# Meeting a Tryptophan: Binder Design on an RNA-Binding Protein

Picture a tryptophan on a short helix, with a tyrosine before it in the chain and a lysine two places after. What should a binder set against it? The target is an RNA-binding protein from Chloroflexota, and the binder is a 64-residue chain of helices.

Target sequence: MTFQLTLHLKREHFEQIERGEKEFDFRLKTPYWQKHLINKEYKTIRLLCGYPKRGEKSREMLVRYRGWLPKIILHPHFGKKPVHVFAIRVHDRIQ

Starting binder: MFEEYYENFSKEDFVDFVMKENPEIVDIAIEDGYSKEEIKEKLWEELKDDLEENYDYYKKYILQ

Structure prediction before any mutation:
């Protein structure tokens, strides 16, 4: 069992979390995310700004894993219809 | 002499499945300047162990 979940984020979302302005990261409820989130326990989430090269420490941050909530959202990025998502809690930075 | 065979999928089929189901992954990597082929390689390197550990789970969704 791994204790760390890794999430790659768009720069805007990474920076919002860094500034304490974003509580949730949304992921579509797909077989991939179901496998990684349903009945899983993690200690931390490793948040990455894009796909950083090795040594780009400013493009990484660590938050405590606090689970997720099921949600239905309307978001232009995910299309015109409501979509089911996992709303992963990402606000609890490890400082 | 007739045997039932499960149809296998390639590593590219797996990566294509993940990209199709999770378009945000593609968008994030493109924003960071990577080509589609570079994205596929990065996903494979990150997820190949997950596929090995969960082959039957992913096979179900890829082959349906």

The tryptophan is W33. Around it lie the target's T30, P31, Y32, K35 and H36; further off, H8, L9, K10, G50, Y51 and R59 form a second patch. The binder's helix 1 and the loop after it face the first group, helix 2 faces mostly the second, and helix 3 spans both. Nothing here is measured: the structures are computed, and each verdict comes from a prediction model's score of the interface, not from an assay.

Every substitution below is in the binder. Each candidate is compared with the incumbent, the best design so far.

## Helix 2 and the loop before it

What if two helix 2 residues change together, A29->M and D32->S?

Prediction: the candidate ranks worse, and the starting design remains the incumbent. D32 packs on the target's G50, bonds to the backbone of Y51 and forms a salt bridge with R59. S32 keeps the Y51 bond but loses the salt bridge, while M29 still packs on Y51, as A29 does. The likely cost is the lost negative charge opposite R59, though the pairing leaves M29 under suspicion too.

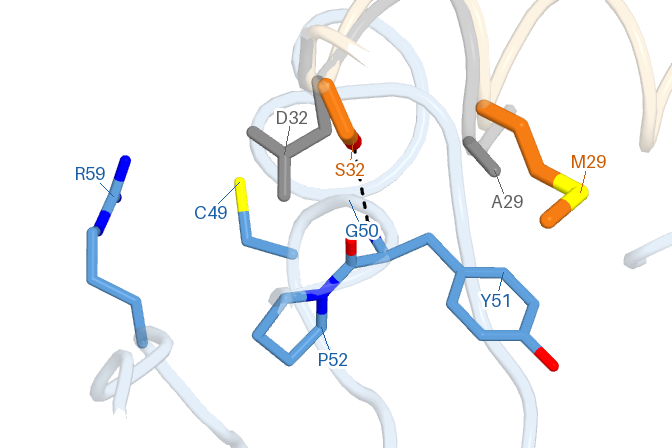
Close-up of D32->S and A29->M beside the target's G50, Y51 and R59, with the old side chains gray, the new ones orange and the target's residues blue. Only one of the repeated predictions is pictured each time, with dashes for its possible hydrogen bonds; the discussion ignores those that don't recur across predictions.

Now take N22->Q in the loop after helix 1, with I28->V on helix 2. Which way does this go?

Prediction: it ranks better and becomes the incumbent. N22 hydrogen-bonds to the target's T30 and W33; Q22 instead packs on Y32 and W33. V28 touches the same five residues as I28: H8, L9, K10, G50 and Y51. Nearby, E21 gains a hydrogen bond to T30. Perhaps the longer glutamine covers the aromatic rings better, but the two changes arrive together.

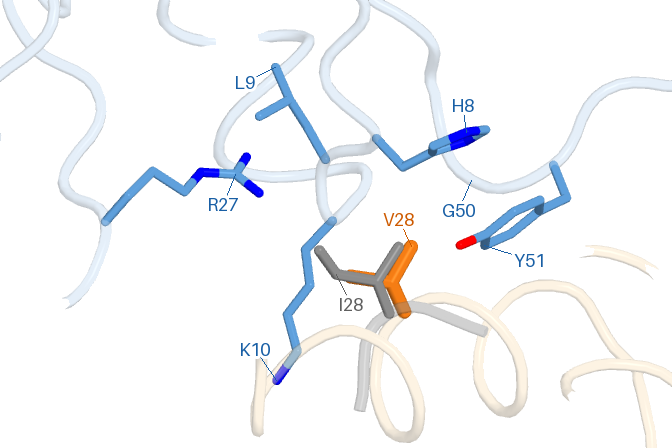
Close-up of I28->V beside the target's H8, L9, K10, G50 and Y51.

Does a charge suit that loop position? Try Q22->E, with Y34->W in the loop after helix 2.

Prediction: this candidate ranks far worse, so the incumbent stays. E22 hydrogen-bonds to the target's W33 and packs on it, but no longer packs on Y32. W34 keeps Y34's contacts with Y51. E21, next door, loses its bonds to T30 and to the backbone of Y32. A charged group may be a poorer partner for aromatic rings than a neutral amide.

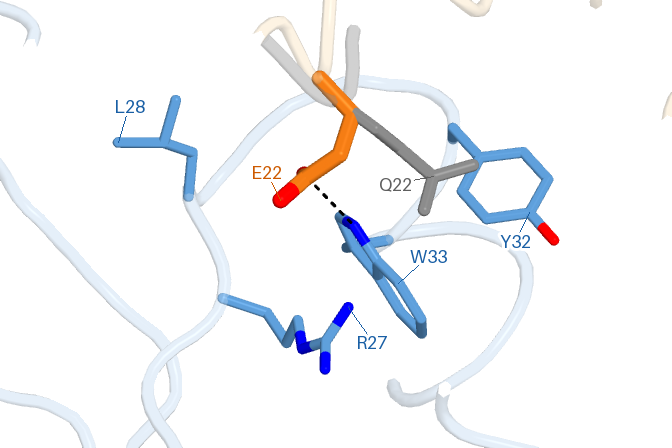
Close-up of Q22->E beside the target's Y32 and W33.

## Where helix 1 ends

Suppose E21, at the end of helix 1, becomes isoleucine, and N54 on helix 3 becomes glycine. What follows?

Prediction: the pair ranks far worse and is dropped. E21 bonds to the target's T30 and to the backbone of Y32, while N54 bonds to K35. Isoleucine's side chain cannot hydrogen-bond, and glycine has no side chain at all, which may be the trouble. The model settles on no reliable placement, so there are no new contacts to check.

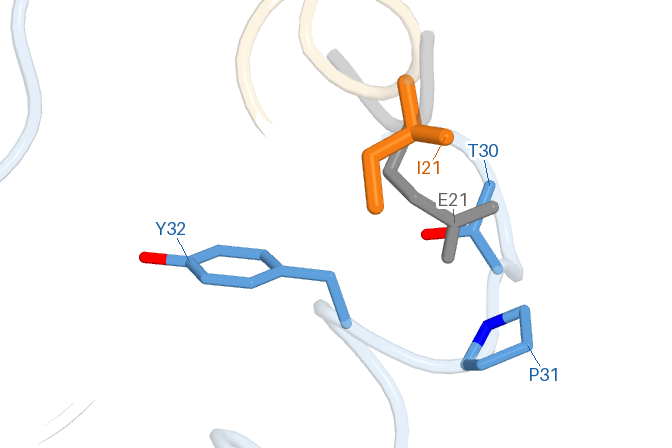
Close-up of E21->I, laid onto the earlier design's pose, beside the target's T30, P31 and Y32.

Back on helix 2, how do I25->V and V28->Q fare together?

Prediction: they rank far worse, leaving the incumbent in place. V25 gains packing on the target's H8, L9 and Y51, where I25 has only a slight touch on Y51. Q28 gives up H8, L9, G50 and Y51 for K10 and R11, bonding to R11's backbone. A polar amide is probably a weak substitute for a greasy side chain here, even with new polar contacts.

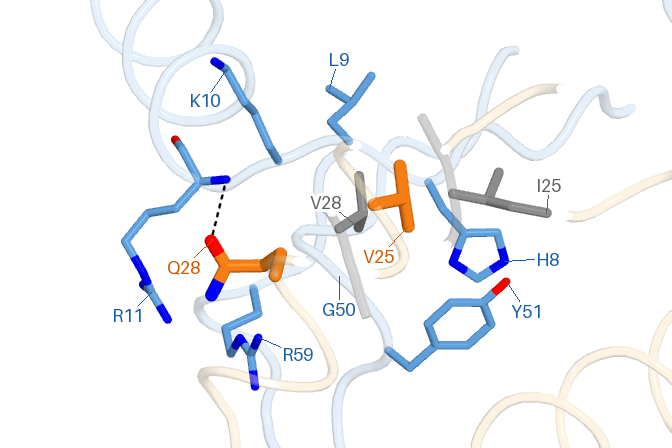
Close-up of V28->Q and I25->V beside the target's L9, K10, R11 and Y51.

What does the combination of Q22->N and D32->S do?

Prediction: it ranks worse, and the incumbent holds. N22 again bonds to the target's T30 and W33 but no longer packs on Y32 or W33. S32 only grazes G50 and Y51, and the salt bridge to R59 is gone. Lost charge at position 32 is a plausible cause; the shorter side chain at 22 may share the blame.

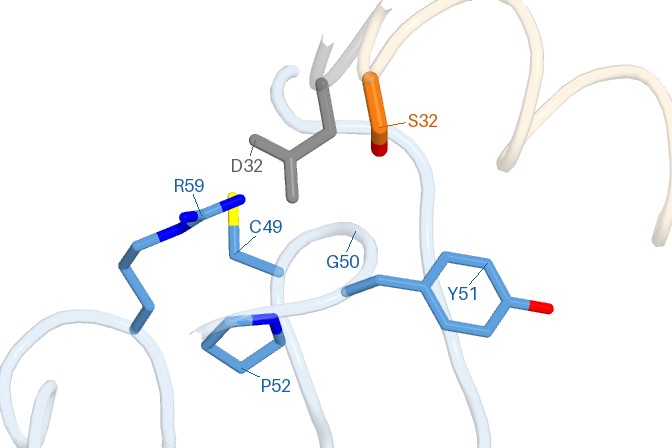
Close-up of D32->S beside the target's G50, Y51 and R59.

And if the loop residue turns greasy, Q22->L, while helix 3 takes Y58->H?

Prediction: far worse in rank, so neither substitution is kept. Q22 packs on the target's Y32 and W33; Y58 packs on Y32 and bonds to H36. The candidate has no trustworthy pose, so the contacts cannot say which change hurts.

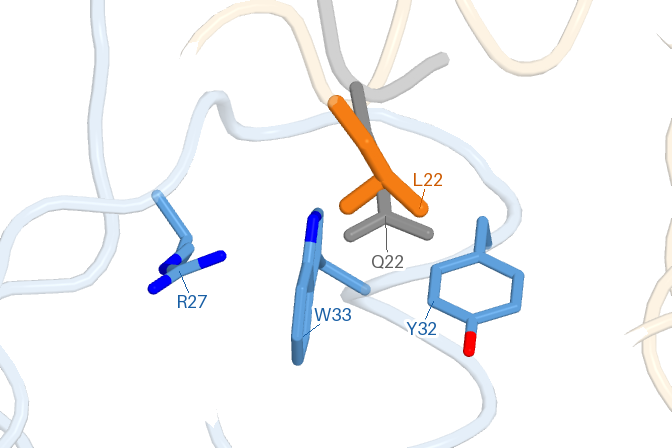
Close-up of Q22->L beside the target's Y32 and W33.

Can E21 be shortened, E21->D, while Y57 on helix 3 becomes lysine?

Prediction: the candidate ranks far worse, and the incumbent is unchanged. E21 bonds to the target's T30 and Y32; Y57 packs on P31 and K35 and bonds to P31's backbone. D21 keeps the charge with less reach, whereas K57 sets a positive charge near K35, and that repulsion is a likely problem. No dependable pose emerges to confirm it.

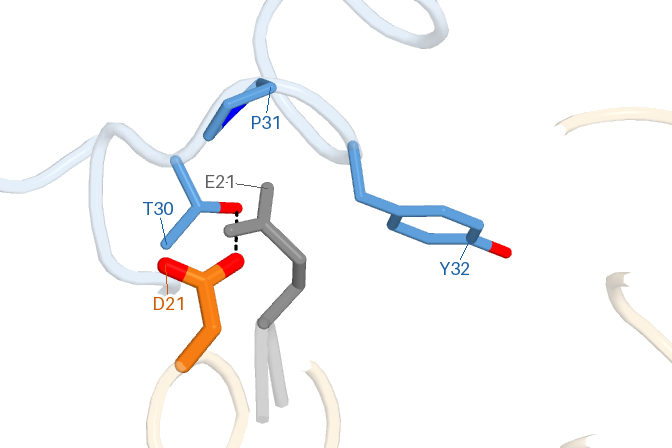
Close-up of E21->D beside the target's T30, P31 and Y32.

## Helix 3 against P31, K35 and H36

What do D50->N and Y57->L, both on helix 3, do together?

Prediction: they rank worse and are not carried forward. D50's hydrogen bond to the target's H36 fades to slight contact. L57 still packs on P31 and K35 and adds Y32, but N54 loses K35 and Y58 loses Y32. Leucine keeps the grease and loses the aromatic ring, which may matter; the change at 50 may matter as well.

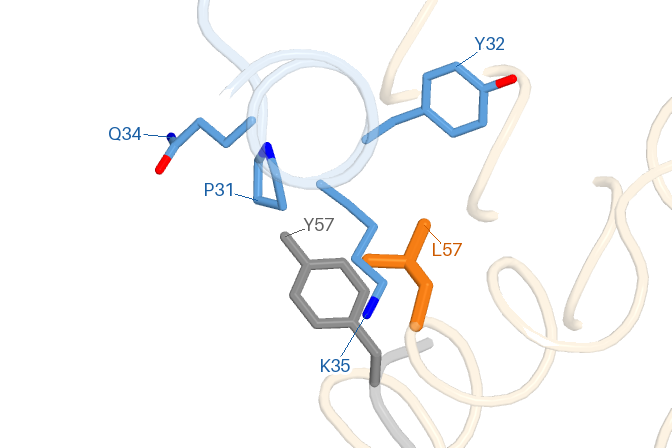
Close-up of Y57->L beside the target's P31, Y32 and K35.

Next come E21->L and, at the start of helix 2, E24->K. Better or worse?

Prediction: far worse, so the incumbent survives. E21's bonds to the target's T30 and Y32 are at stake, while E24 only brushes F26. Lysine at 24 reverses a charge close to the target's positive R27, a plausible source of repulsion. Again no clear pose forms, so the two effects stay tangled.

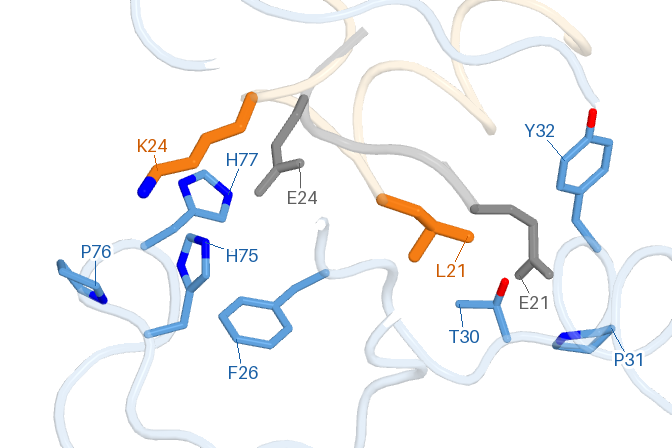
Close-up of E21->L and E24->K, laid onto the earlier design's pose, beside the target's F26, T30, P31 and Y32.

What about two gentle swaps on helix 2, V28->I and E31->D?

Prediction: the candidate ranks level with the incumbent, which is retained. I28 meets the same target residues as V28. E31 packs on K10 and bonds to R11's backbone; D31 makes no lasting contact. Aspartate does keep the negative charge near K10 and R11, which may be why so little changes.

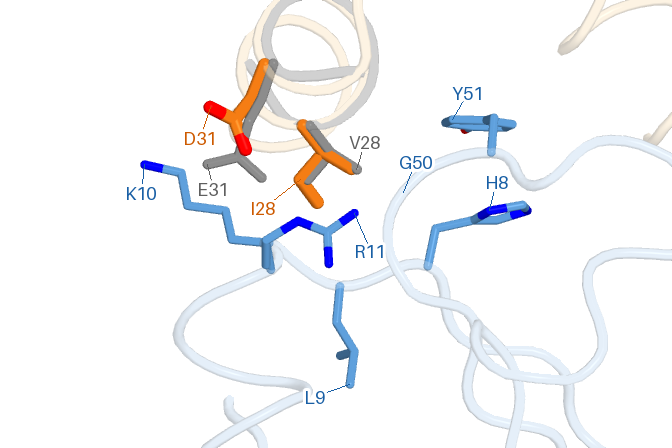
Close-up of V28->I and E31->D beside the target's H8, L9, K10, R11 and Y51.

Does position 31 accept a neutral residue? Test E31->N with N54->D on helix 3.

Prediction: this ranks far worse and goes no further. E31 lies against the target's K10 and R11, N54 against K35. By charge alone D54 should suit K35, so the lost charge at 31 is the likelier fault. Without a firm pose, that remains a guess.

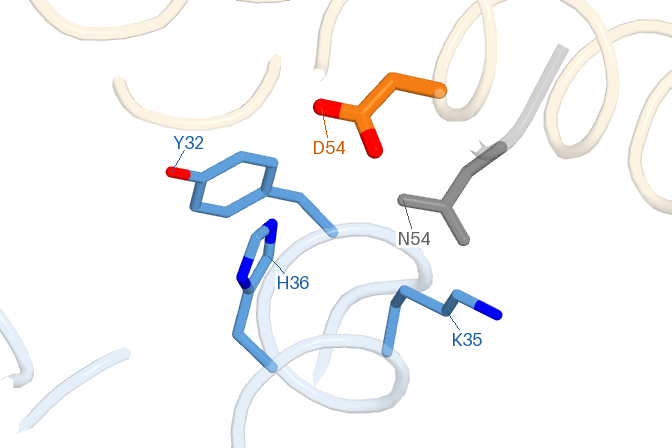
Close-up of N54->D, laid onto the earlier design's pose, beside the target's Y32, K35 and H36.

Staying on helix 3, what happens with L47->I and Y58->N?

Prediction: they rank far worse, and the incumbent stands. L47 hardly reaches the target's Y32, whereas Y58 packs on Y32 and bonds to H36. Asparagine is smaller and has no aromatic ring, so N58 is the easier suspect, but the model offers no sure pose to test the idea.

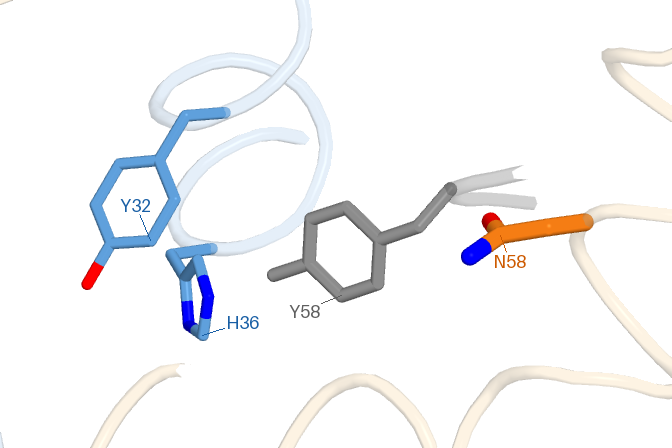
Close-up of Y58->N, laid onto the earlier design's pose, beside the target's Y32 and H36.

Would a larger ring serve at 58? Pair Y58->W with E31->Q.

Prediction: the candidate ranks far worse and is set aside. Y58 meets the target's Y32 and H36; E31 meets K10 and R11. Glutamine nearly matches glutamate in size but is uncharged, which again points to charge at 31. The bulk of W58 could be equally to blame, and the pose is too uncertain to tell.

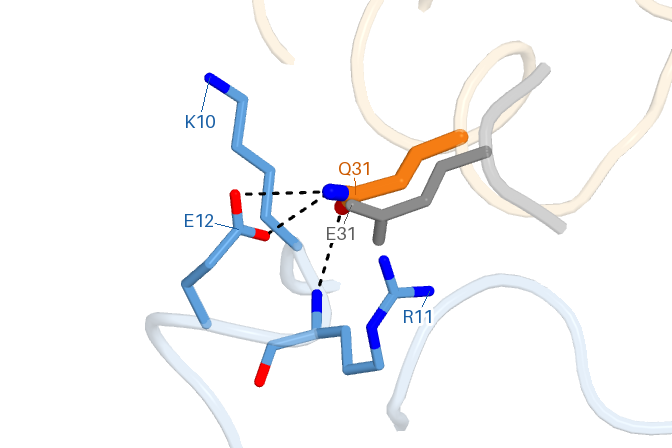
Close-up of E31->Q beside the target's K10 and R11.

How does helix 3 take two greasy residues, L47->F and N54->L?

Prediction: it ranks far worse, with no change of incumbent. N54 bonds to the target's K35, and L47 scarcely meets Y32. Leucine gives up polarity beside a charged lysine, a possible reason, though no reliable pose is available to support it.

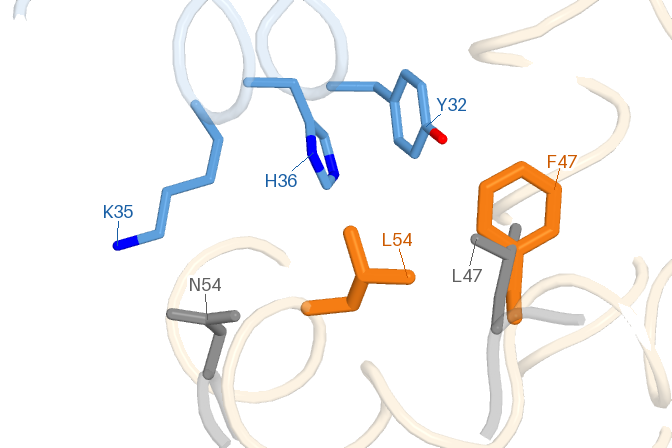
Close-up of N54->L and L47->F, laid onto the earlier design's pose, beside the target's Y32, K35 and H36.

## Across helices 2 and 3

What if E31 on helix 2 becomes arginine while E46 on helix 3 becomes alanine?

Prediction: the pair ranks far worse and is rejected. E31 sits by the target's K10 and R11, so R31 probably brings repulsion. A46 also cannot make E46's side-chain hydrogen bond to H8. The lack of a settled pose keeps the two losses from being separated.

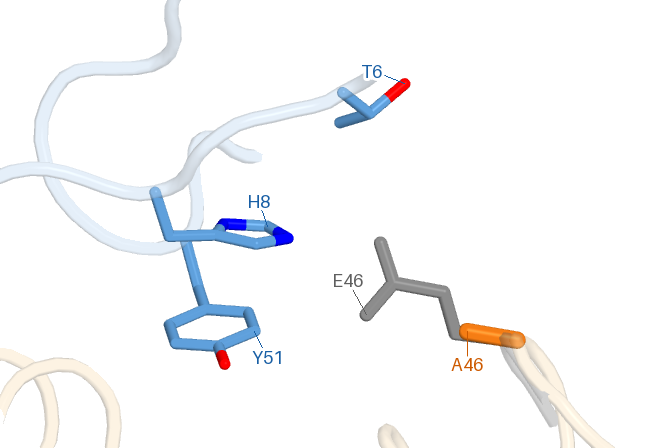
Close-up of E46->A, laid onto the earlier design's pose, beside the target's T6, H8 and Y51.

Now V28->I returns, this time with Y57->F. Which way does it go?

Prediction: it ranks better and becomes the new incumbent. I28 keeps all of V28's contacts. F57 still packs on the target's P31 and K35 without the bond to P31's backbone, and D50 now packs on H36. This comes despite N54 losing its bond to K35 and Y58 its packing on Y32. A ring without a hydroxyl may suit this greasy spot, and V28->I's level result beside E31->D hints, without proving, that F57 matters more.

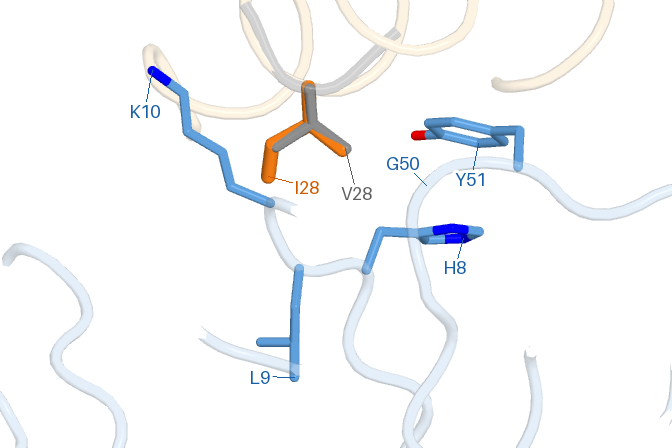
Close-up of V28->I beside the target's H8, L9, K10, G50 and Y51.

Can an aromatic residue replace E21? Try E21->F with I25->M.

Prediction: the candidate ranks far worse, and the incumbent remains. E21's side chain bonds to the backbone of the target's Y32; F21 just skims L28 and T30. M25 moves onto Y32 and W33, the whole pose shifts, and the E24 salt bridge with R27 and the E46 bond to H8 disappear. Losing glutamate's polar group is a plausible trigger, but M25 may be driving the shift.

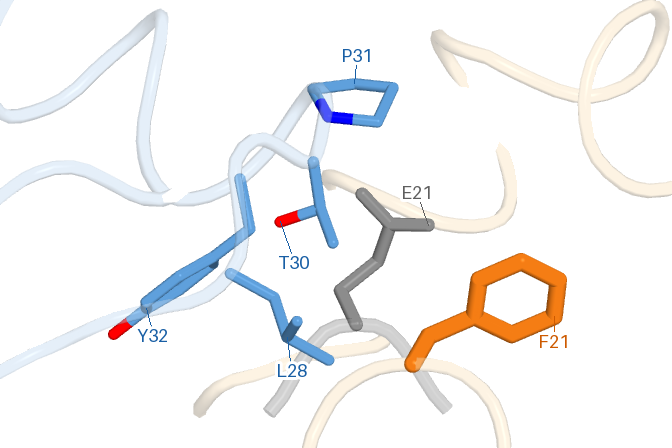
Close-up of E21->F beside the target's L28, T30, P31 and Y32.

## The whole interface

The best design is therefore the one with Q22, I28 and F57. Position 28 has returned to its original isoleucine, so only N22->Q and Y57->F separate it from the start, and it is predicted to rank far better.

Final binder: MFEEYYENFSKEDFVDFVMKEQPEIVDIAIEDGYSKEEIKEKLWEELKDDLEENYDFYKKYILQ

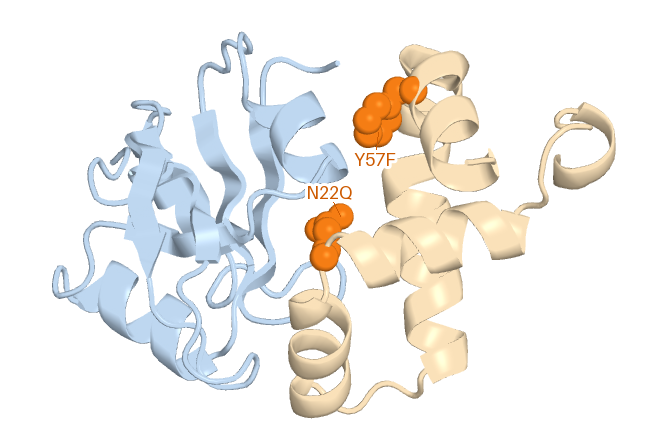
The whole final complex, target pale blue and binder pale orange, with the side chains that differ from the start as orange spheres.

## What this target wants

Beside the target's Y32 and W33, the predictions favor a long, neutral amide at 22; asparagine, glutamate and leucine all appear in lower-ranked candidates. At 21 they favor glutamate, since every replacement tried ranks far worse, always with a partner change.

Against L9 and Y51, position 28 wants a branched, greasy side chain: isoleucine or valine, not glutamine. Near K10 and R11, position 31 seems to want a negative charge, and near R59 aspartate at 32 looks worth keeping.

On helix 3, position 57 favors an aromatic ring over P31 and K35, with phenylalanine in the best design; avoid lysine there. Keeping N54, Y58, D50 and E46 is the cautious choice, because their replacements fare badly, but never alone. Above all, the predictions advise against placing positive charge near K10, R11 or K35, and against trading snug packing for extra polar contacts.